# Design review: a minibinder against phosphoribosyl-ATP pyrophosphatase

The target is phosphoribosyl-ATP pyrophosphatase from Pseudomonadota.

Target sequence: MSNIDPRGEAVLARIADTLETRRPDRGGDPASSYAARLLAKAPDAFLKKIGEEATELVMAAKDGLPERIVSETADLWFHCLVALTHYNLRPEDVLAELARREGLSGLAEKAARPAD

Starting binder sequence: SESEEIDRLIALFKATVNALDANADSGDEAKIDAIIWFGFAVFFTVTAFPNISPDQLDRIRANNQKFVRLLREIAGEKPGEHRRNV

Predicted complex (target, then binder):
Amino acid sequence: MSNIDPRGEAVLARIADTLETRRPDRGGDPASSYAARLLAKAPDAFLKKIGEEATELVMAAKDGLPERIVSETADLWFHCLVALTHYNLRPEDVLAELARREGLSGLAEKAARPAD
Amino acid sequence: SESEEIDRLIALFKATVNALDANADSGDEAKIDAIIWFGFAVFFTVTAFPNISPDQLDRIRANNQKFVRLLREIAGEKPGEHRRNV
Repeated sequence: MSNIDPRGEAVLARIADTLETRRPDRGGDPASSYAARLLAKAPDAFLKKIGEEATELVMAAKDGLPERIVSETADLWFHCLVALTHYNLRPEDVLAELARREGLSGLAEKAARPAD
Repeated sequence: SESEEIDRLIALFKATVNALDANADSGDEAKIDAIIWFGFAVFFTVTAFPNISPDQLDRIRANNQKFVRLLREIAGEKPGEHRRNV
């Protein structure tokens, strides 16, 4: 039994690598892979799953059930990763955008200080 | 009242889910999709109210459980498949 990778970035990247192999143009087999089936019916199949998982997360949050909140968040994130894969994007792209926003917050705070 | 508005939205959500159930085998994909997206919109509208009573939340949950089950059936998904099969 192996430990979960303590860096979540590596987990997301590994899932994205697997999803890449499930694309129709990479030989993904809808008969044997759920992700391949979603990608074969893109984009509406995974868009509807994103909506579905979002409703389940809202209910889990309103119910205040920590394990269910984690489970439904993972379900939502997975289908977002499917969407990224279909559009030739990676979870690393999302993390880079979040890092950019984090840096802009710091720059905006510095710009608001009196300079001269 | 806010509570009466929540009750009306719960009834609308229930009616929407029942309409999806009635049309699920129709083969009319555009109509099915429209009902699905309307269901999402009604669900998110009613759950945005801050003062939903426990009884109201129970009814929303029951209707959403049926909605999710129908979505999975229409998609041809086997139980739990979305969590196990990459």

Nothing here is measured: all structures and effects on binding are computed predictions.

## Helix 3 and its neighbours at the interface

The first design pairs I60L, in binder helix 3, with E77A, in the C-terminal tail, and is predicted to bind far worse than the start. It has no reliable placement on the target. Ile60 only grazes the target's Met59, whereas Glu77 lies against the target's Tyr34 and forms a salt bridge with its Lys49. Losing that charge pair is a plausible cause, though the two mutations are not separated.

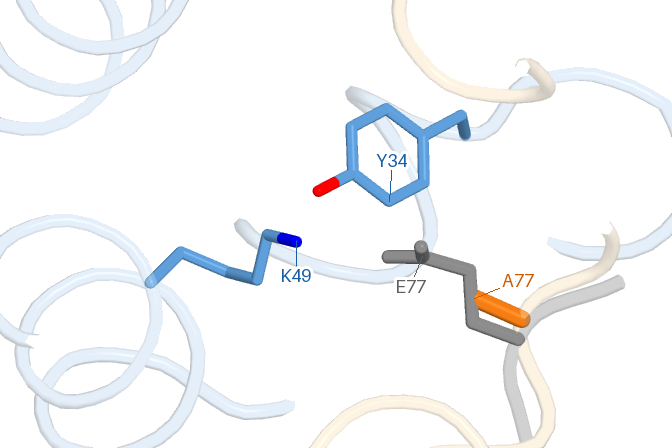
E77A beside target Tyr34 and Lys49, with the old side chain in gray, the new one in orange and target residues in blue. These views use one predicted model apiece and draw its polar contacts as dashes; the discussion ignores those that don't recur across predictions.

Combining I36L in helix 2 with N64Y in helix 3 also makes predicted binding far worse. In the start, Ile36 rests on the target's Lys48 and Asn64 hydrogen-bonds to its Thr55. Leucine branches differently and tyrosine needs much more room than asparagine, so either could spoil the fit, but the modelled complex is too uncertain to say.

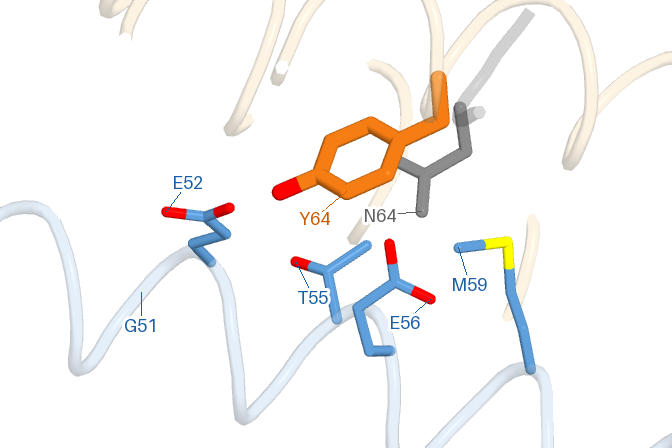
N64Y with target Gly51, Glu52, Thr55, Glu56 and Met59.

With F43Q alone, in helix 2, the binder is predicted to bind far worse and no longer docks convincingly. The Phe43 ring covers the target's Thr55, Val58 and Met59, a largely nonpolar patch on a helix. A flexible, polar glutamine is probably a poor cover for that surface.

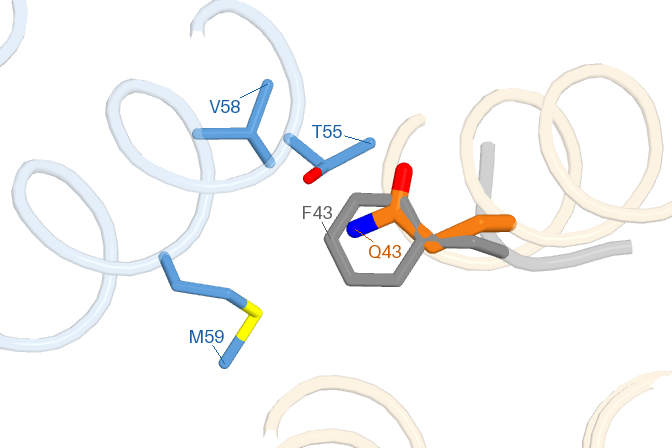
F43Q facing target Thr55, Val58 and Met59.

I60Y, in helix 3, is predicted to bind worse than the start, which remains the best design so far. Tyrosine presses on the target's Met59 and Lys62, where isoleucine only brushes Met59. Binder Asn64 and Val86 also gain contacts, but binder Thr47 loses its hold on the target's Val58 and Lys62, and binder Leu57 leaves Met59. The larger ring seems to make its contacts at its neighbours' expense.

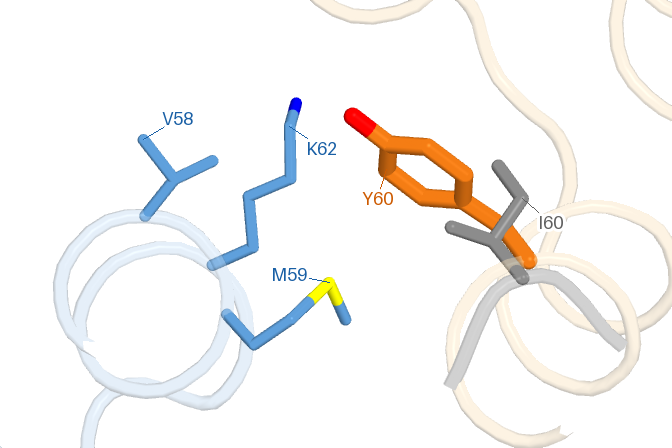
I60Y near target Val58, Met59 and Lys62.

## The aromatic face of helix 2

A design with F44Y in helix 2 and E77D, E81S and N85H in the tail is predicted to bind worse. Phe44 sits on the target's Ala54, Thr55 and Val58; tyrosine adds hydrogen bonds to the target backbone at Gly51 and Thr55 but gives up Val58. Binder Asp77 pairs with the target's Arg37 and Lys49 but leaves its Tyr34, Ser81 lacks the glutamate's bridge to Arg37, and His85 makes no lasting contact. Binder Arg83 also loses its bridge to the target's Asp75. The cost cannot be assigned to any one mutation.

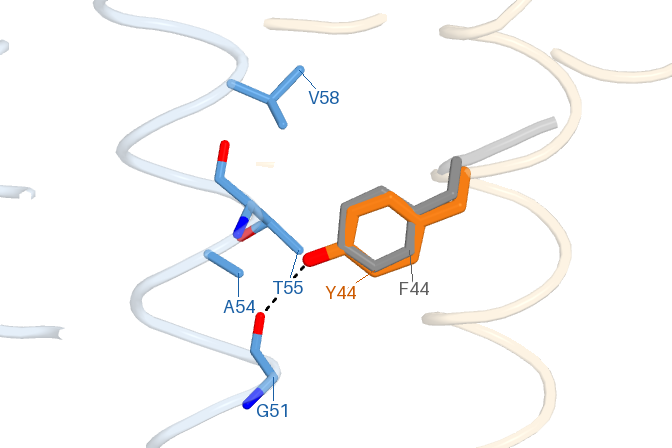
F44Y with target Gly51, Ala54, Thr55 and Val58.

F44L changes the same position by itself, and predicted binding is again worse. Leucine keeps none of the ring's steady contacts with the target's Ala54, Thr55 and Val58. Hydrophobicity alone appears insufficient here without the reach of phenylalanine.

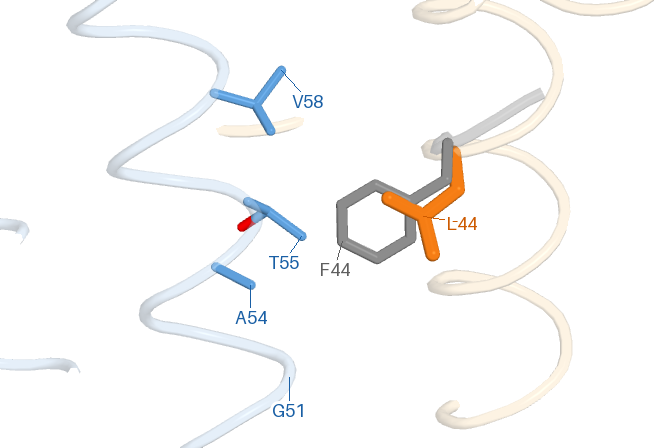
F44L with target Gly51, Ala54, Thr55 and Val58.

F43D, together with I52M in the loop after helix 2, is predicted to bind far worse. No dependable bound arrangement emerges. Ile52 only skims the target's Lys62, so suspicion falls on placing a charge where Phe43 covers the target's Val58 and Met59. That reading agrees with F43Q, although I52M may contribute.

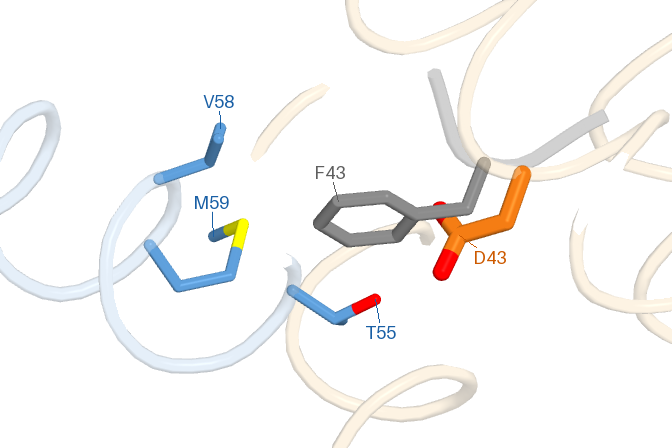
F43D facing target Thr55, Val58 and Met59.

## Helix 2 and the binder's loops

F43Q returns alongside H82F in the tail, and the pair is predicted to bind worse than the best design so far. Gln43 touches the target's Thr55 and hydrogen-bonds to its backbone, but does not cover Val58 or Met59. Phe82 keeps the histidine's contact with the target's Tyr34 and extends to its Asp75, Phe78 and His79. The setback is smaller than with F43Q alone, suggesting that Phe82 partly compensates. Its value with Phe43 intact is untested.

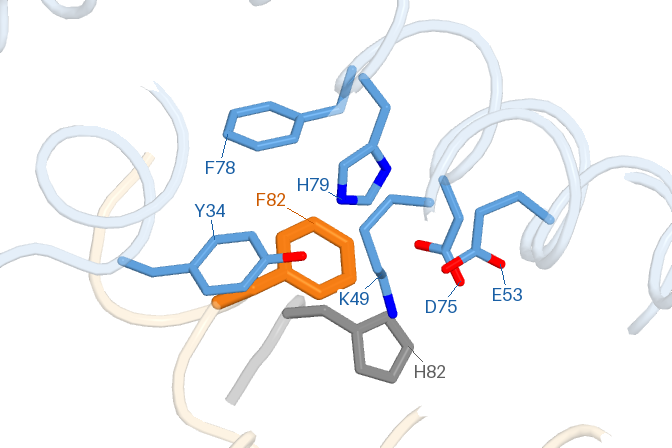
H82F among target Tyr34, Asp75, Phe78 and His79.

Q65K in helix 3 and V86F at the C-terminus leave predicted binding about the same, and neither is kept. Position 65 makes no steady contact in either form. Phe86 retains valine's contacts with the target's Thr18 and Ser33, reaches its Ile15 and Phe78, and adds a backbone hydrogen bond with its Ala35. Extra contacts may count for little at a chain end that is probably mobile.

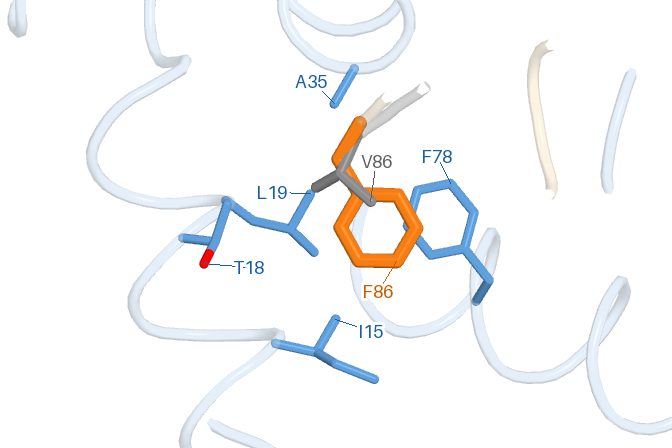
V86F among target Ile15, Thr18, Leu19, Ala35 and Phe78.

The design carrying F43W in helix 2 and E81K in the tail is predicted to bind far worse. Its position on the target is unresolved, so only the old contacts offer clues. Tryptophan may be too bulky for the Phe43 site, and lysine puts a positive charge where Glu81 pairs with the target's Arg37. Either could be responsible.

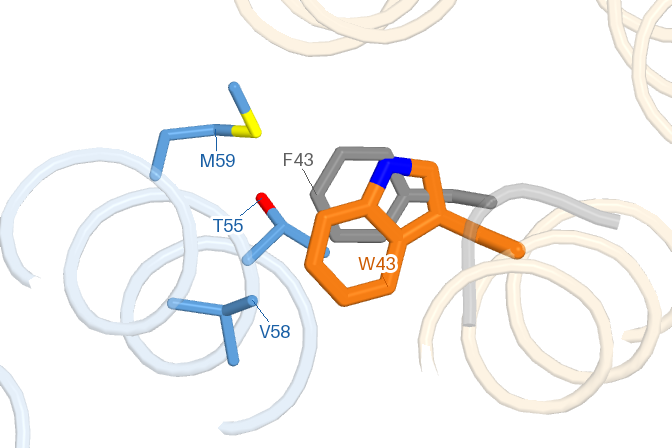
F43W facing target Thr55, Val58 and Met59.

F49M, in the loop after helix 2, is predicted to bind better and becomes the best design so far. Phe49 has only a glancing contact with the target's Lys62, and Met49 has no steady one, so the contacts do not explain the gain. Later designs all carry Met49.

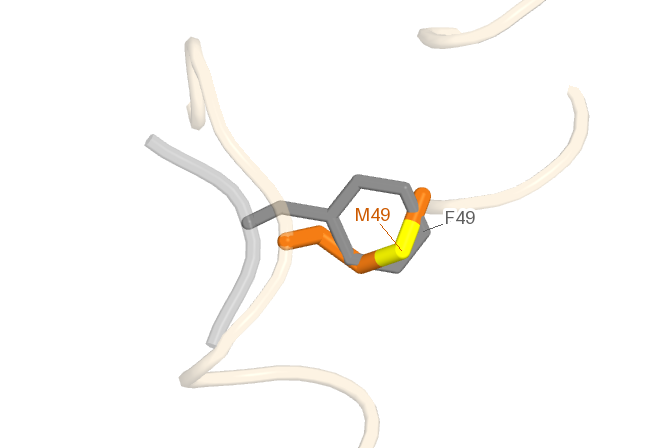
F49M, with no target residue near enough to draw.

## Helix 3 along the target's Glu52 and Glu56

Adding I36D in helix 2 and V68F in helix 3 gives a design predicted to bind far worse, with no trustworthy docked structure. Ile36 leans on the target's Lys48, and Val68 on its Glu52 and Glu56. Aspartate could in principle pair with the lysine, but it offers little nonpolar surface, while phenylalanine may crowd the two glutamates. Neither mutation is tested alone.

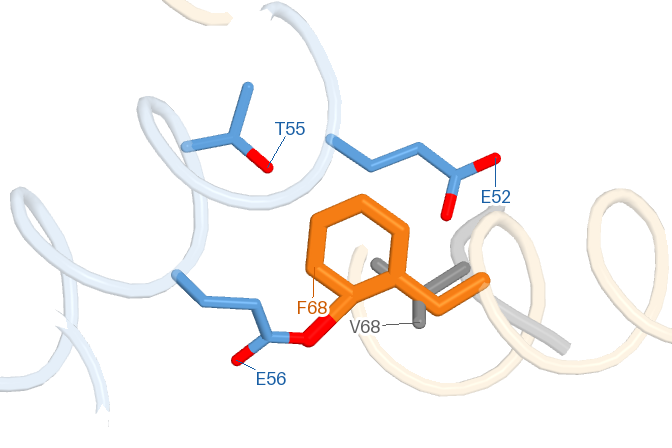
V68F beside target Glu52, Thr55 and Glu56.

With N64H and L71M, both in helix 3, the binder is predicted to bind better, and both are carried forward. His64 preserves the hydrogen bond to the target's Thr55 and also nestles against Thr55, Glu56 and Met59. Met71 touches the target's Glu52, as leucine does. Binder Thr47 and Leu57 lose some packing, while binder Asp33 gains some on the target's Lys48. A compact ring that both hydrogen-bonds and fills space is an appealing explanation, but the gain belongs to the pair.

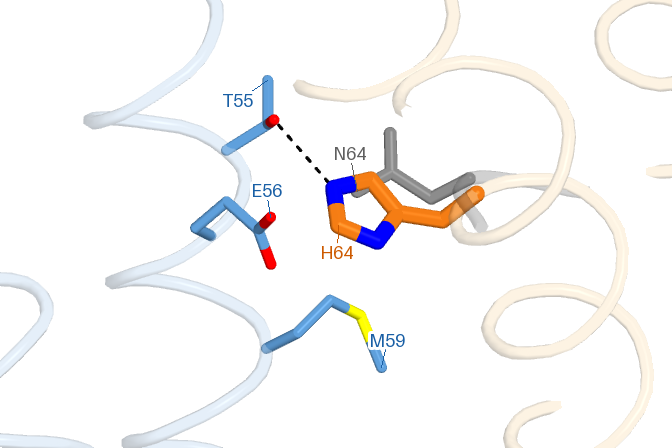
N64H with target Thr55, Glu56 and Met59.

## The charged edge and the tail

D33E in helix 2 with E81M in the tail is predicted to bind worse than this new best design so far. Glu33 behaves like aspartate, bridging to the target's Lys48 while lying near its like-charged Asp44. Met81 gives up the glutamate's contacts with the target's Tyr34 and Arg37, and binder Arg83 loses its bridge to the target's Glu72. The tail's missing charge pairs are the likelier cause.

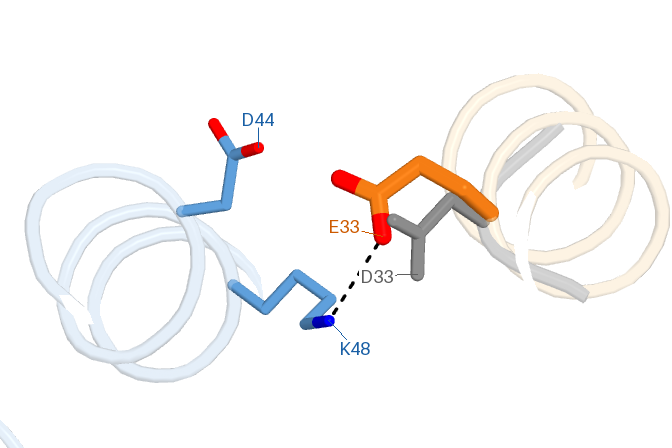
D33E near target Asp44 and Lys48.

Predicted binding is far worse when D33W is joined by the tail mutations H82E, N85M and V86Y. Trp33 lies on the target's Asp44 but forfeits the salt bridge to its Lys48, which binder Trp37 also stops touching. Glu82 loses the histidine's contacts with the target's Tyr34 and Asp75, perhaps repelled by the aspartate. Met85 and Tyr86 both rest on the target's Phe78, which apparently cannot offset those losses.

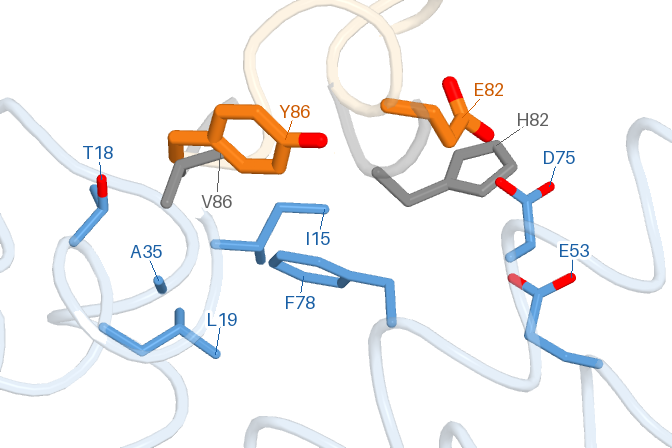
V86Y and H82E with target residues including Ile15, Thr18, Glu53, Asp75 and Phe78.

H64W and R72K in helix 3, with E77R and N85Y in the tail, also yield a design predicted to bind far worse. Trp64 keeps the histidine's contacts, and Tyr85 remains marginal. Lys72 bridges only to the target's Glu52, where arginine spans Glu52 and Glu56. Arg77 turns a salt bridge with the target's Lys49 into a meeting of like charges, and binder Glu81 loses the target's Tyr34 and Arg37. Disrupted charge pairing is a reasonable inference, though no mutation is isolated.

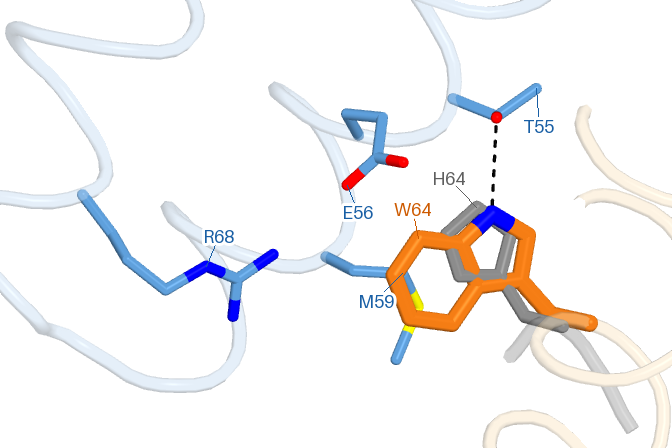
H64W with target Thr55, Glu56, Met59 and Arg68.

## Outlying positions and the target's acidic patches

The combination of F38K and A41G in helix 2, D55E in helix 3 and R84Q in the tail is predicted to bind better, making it the best design so far. None of these positions steadily touches the target before or after, and binder Val86 even loses contacts with the target's Leu19, Ser33 and Phe78. The interface does not account for the improvement, which may arise within the binder itself.

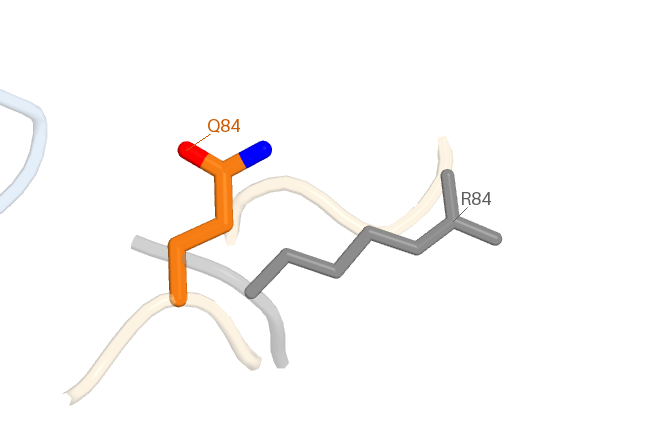
R84Q, with no target residue close enough to appear.

R83K with the reversion Q84R, both in the tail, is predicted to bind about equally well and is not adopted. Arg83 bridges to the target's Glu72 and Asp75; lysine keeps the Asp75 bridge and hydrogen-bonds to the target's Ser71. Either positive side chain seems acceptable. Position 84 still has no steady partner.

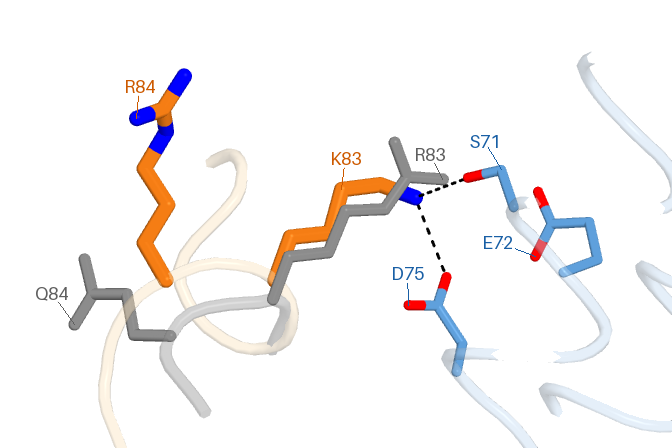
R83K and Q84R near target Ser71, Glu72 and Asp75.

S3D in helix 1 and V68I in helix 3 leave predicted binding essentially unchanged, so the best design so far stands. Position 3 does not engage the target, and Ile68 meets the target's Glu52 and Glu56 just as valine does. The site appears to tolerate an extra carbon.

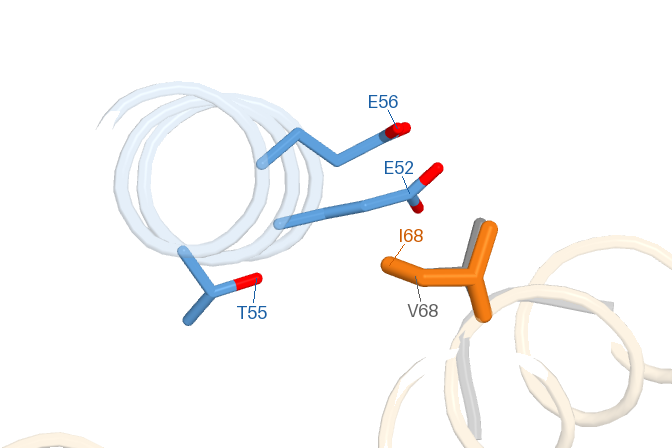
V68I beside target Glu52, Thr55 and Glu56.

## The whole interface

The best design overall carries F38K, A41G, F49M, D55E, N64H, L71M and R84Q. It is predicted to bind far better than the start, and its interface is modelled with confidence.

Final binder sequence: SESEEIDRLIALFKATVNALDANADSGDEAKIDAIIWKGFGVFFTVTAMPNISPEQLDRIRANHQKFVRLMREIAGEKPGEHRQNV

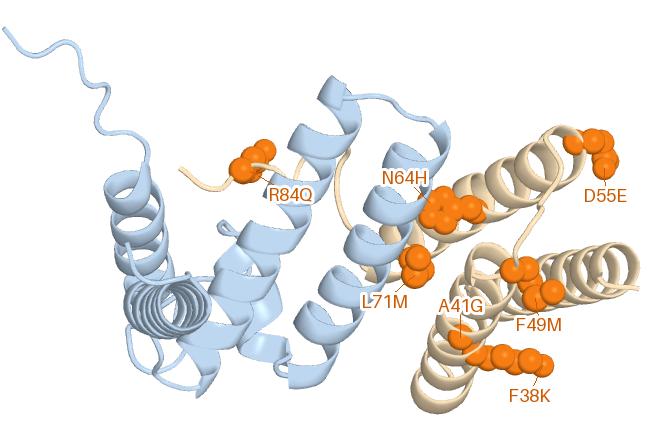
The final complex, with the target in pale blue, the binder in pale orange and side chains that differ from the start as orange spheres.

The predictions favor a nonpolar centre laid along the target helix that runs through Leu47 and Met59. Binder Ile36, Trp37, Phe40, Phe43 and Phe44 supply it, although Trp37 and Phe40 are never varied. The clearest evidence supports phenylalanine at 43 and 44, where every design with a replacement is predicted to bind worse. Alongside, the favored helix 3 has a histidine at 64 that hydrogen-bonds to the target's Thr55, valine or isoleucine at 68, and methionine at 71.

Around that centre, the predictions favor complementary charges, on evidence from combined mutations. Acidic binder residues at 33, 77 and 81 face the target's Lys48, Lys49 and Arg37, respectively. Binder Arg72 spans the target's Glu52 and Glu56, and a positive residue at 83 meets its Asp75. Methionine at binder position 49 is favored too, despite making no steady contact.

The changes to avoid, by these predictions, are polar residues at 43, leucine at 44, tyrosine at 60, and combinations that remove or reverse the charges at 33, 77 and 81. Added contacts alone, especially at the tip of the tail, are a poor guide to better predicted binding.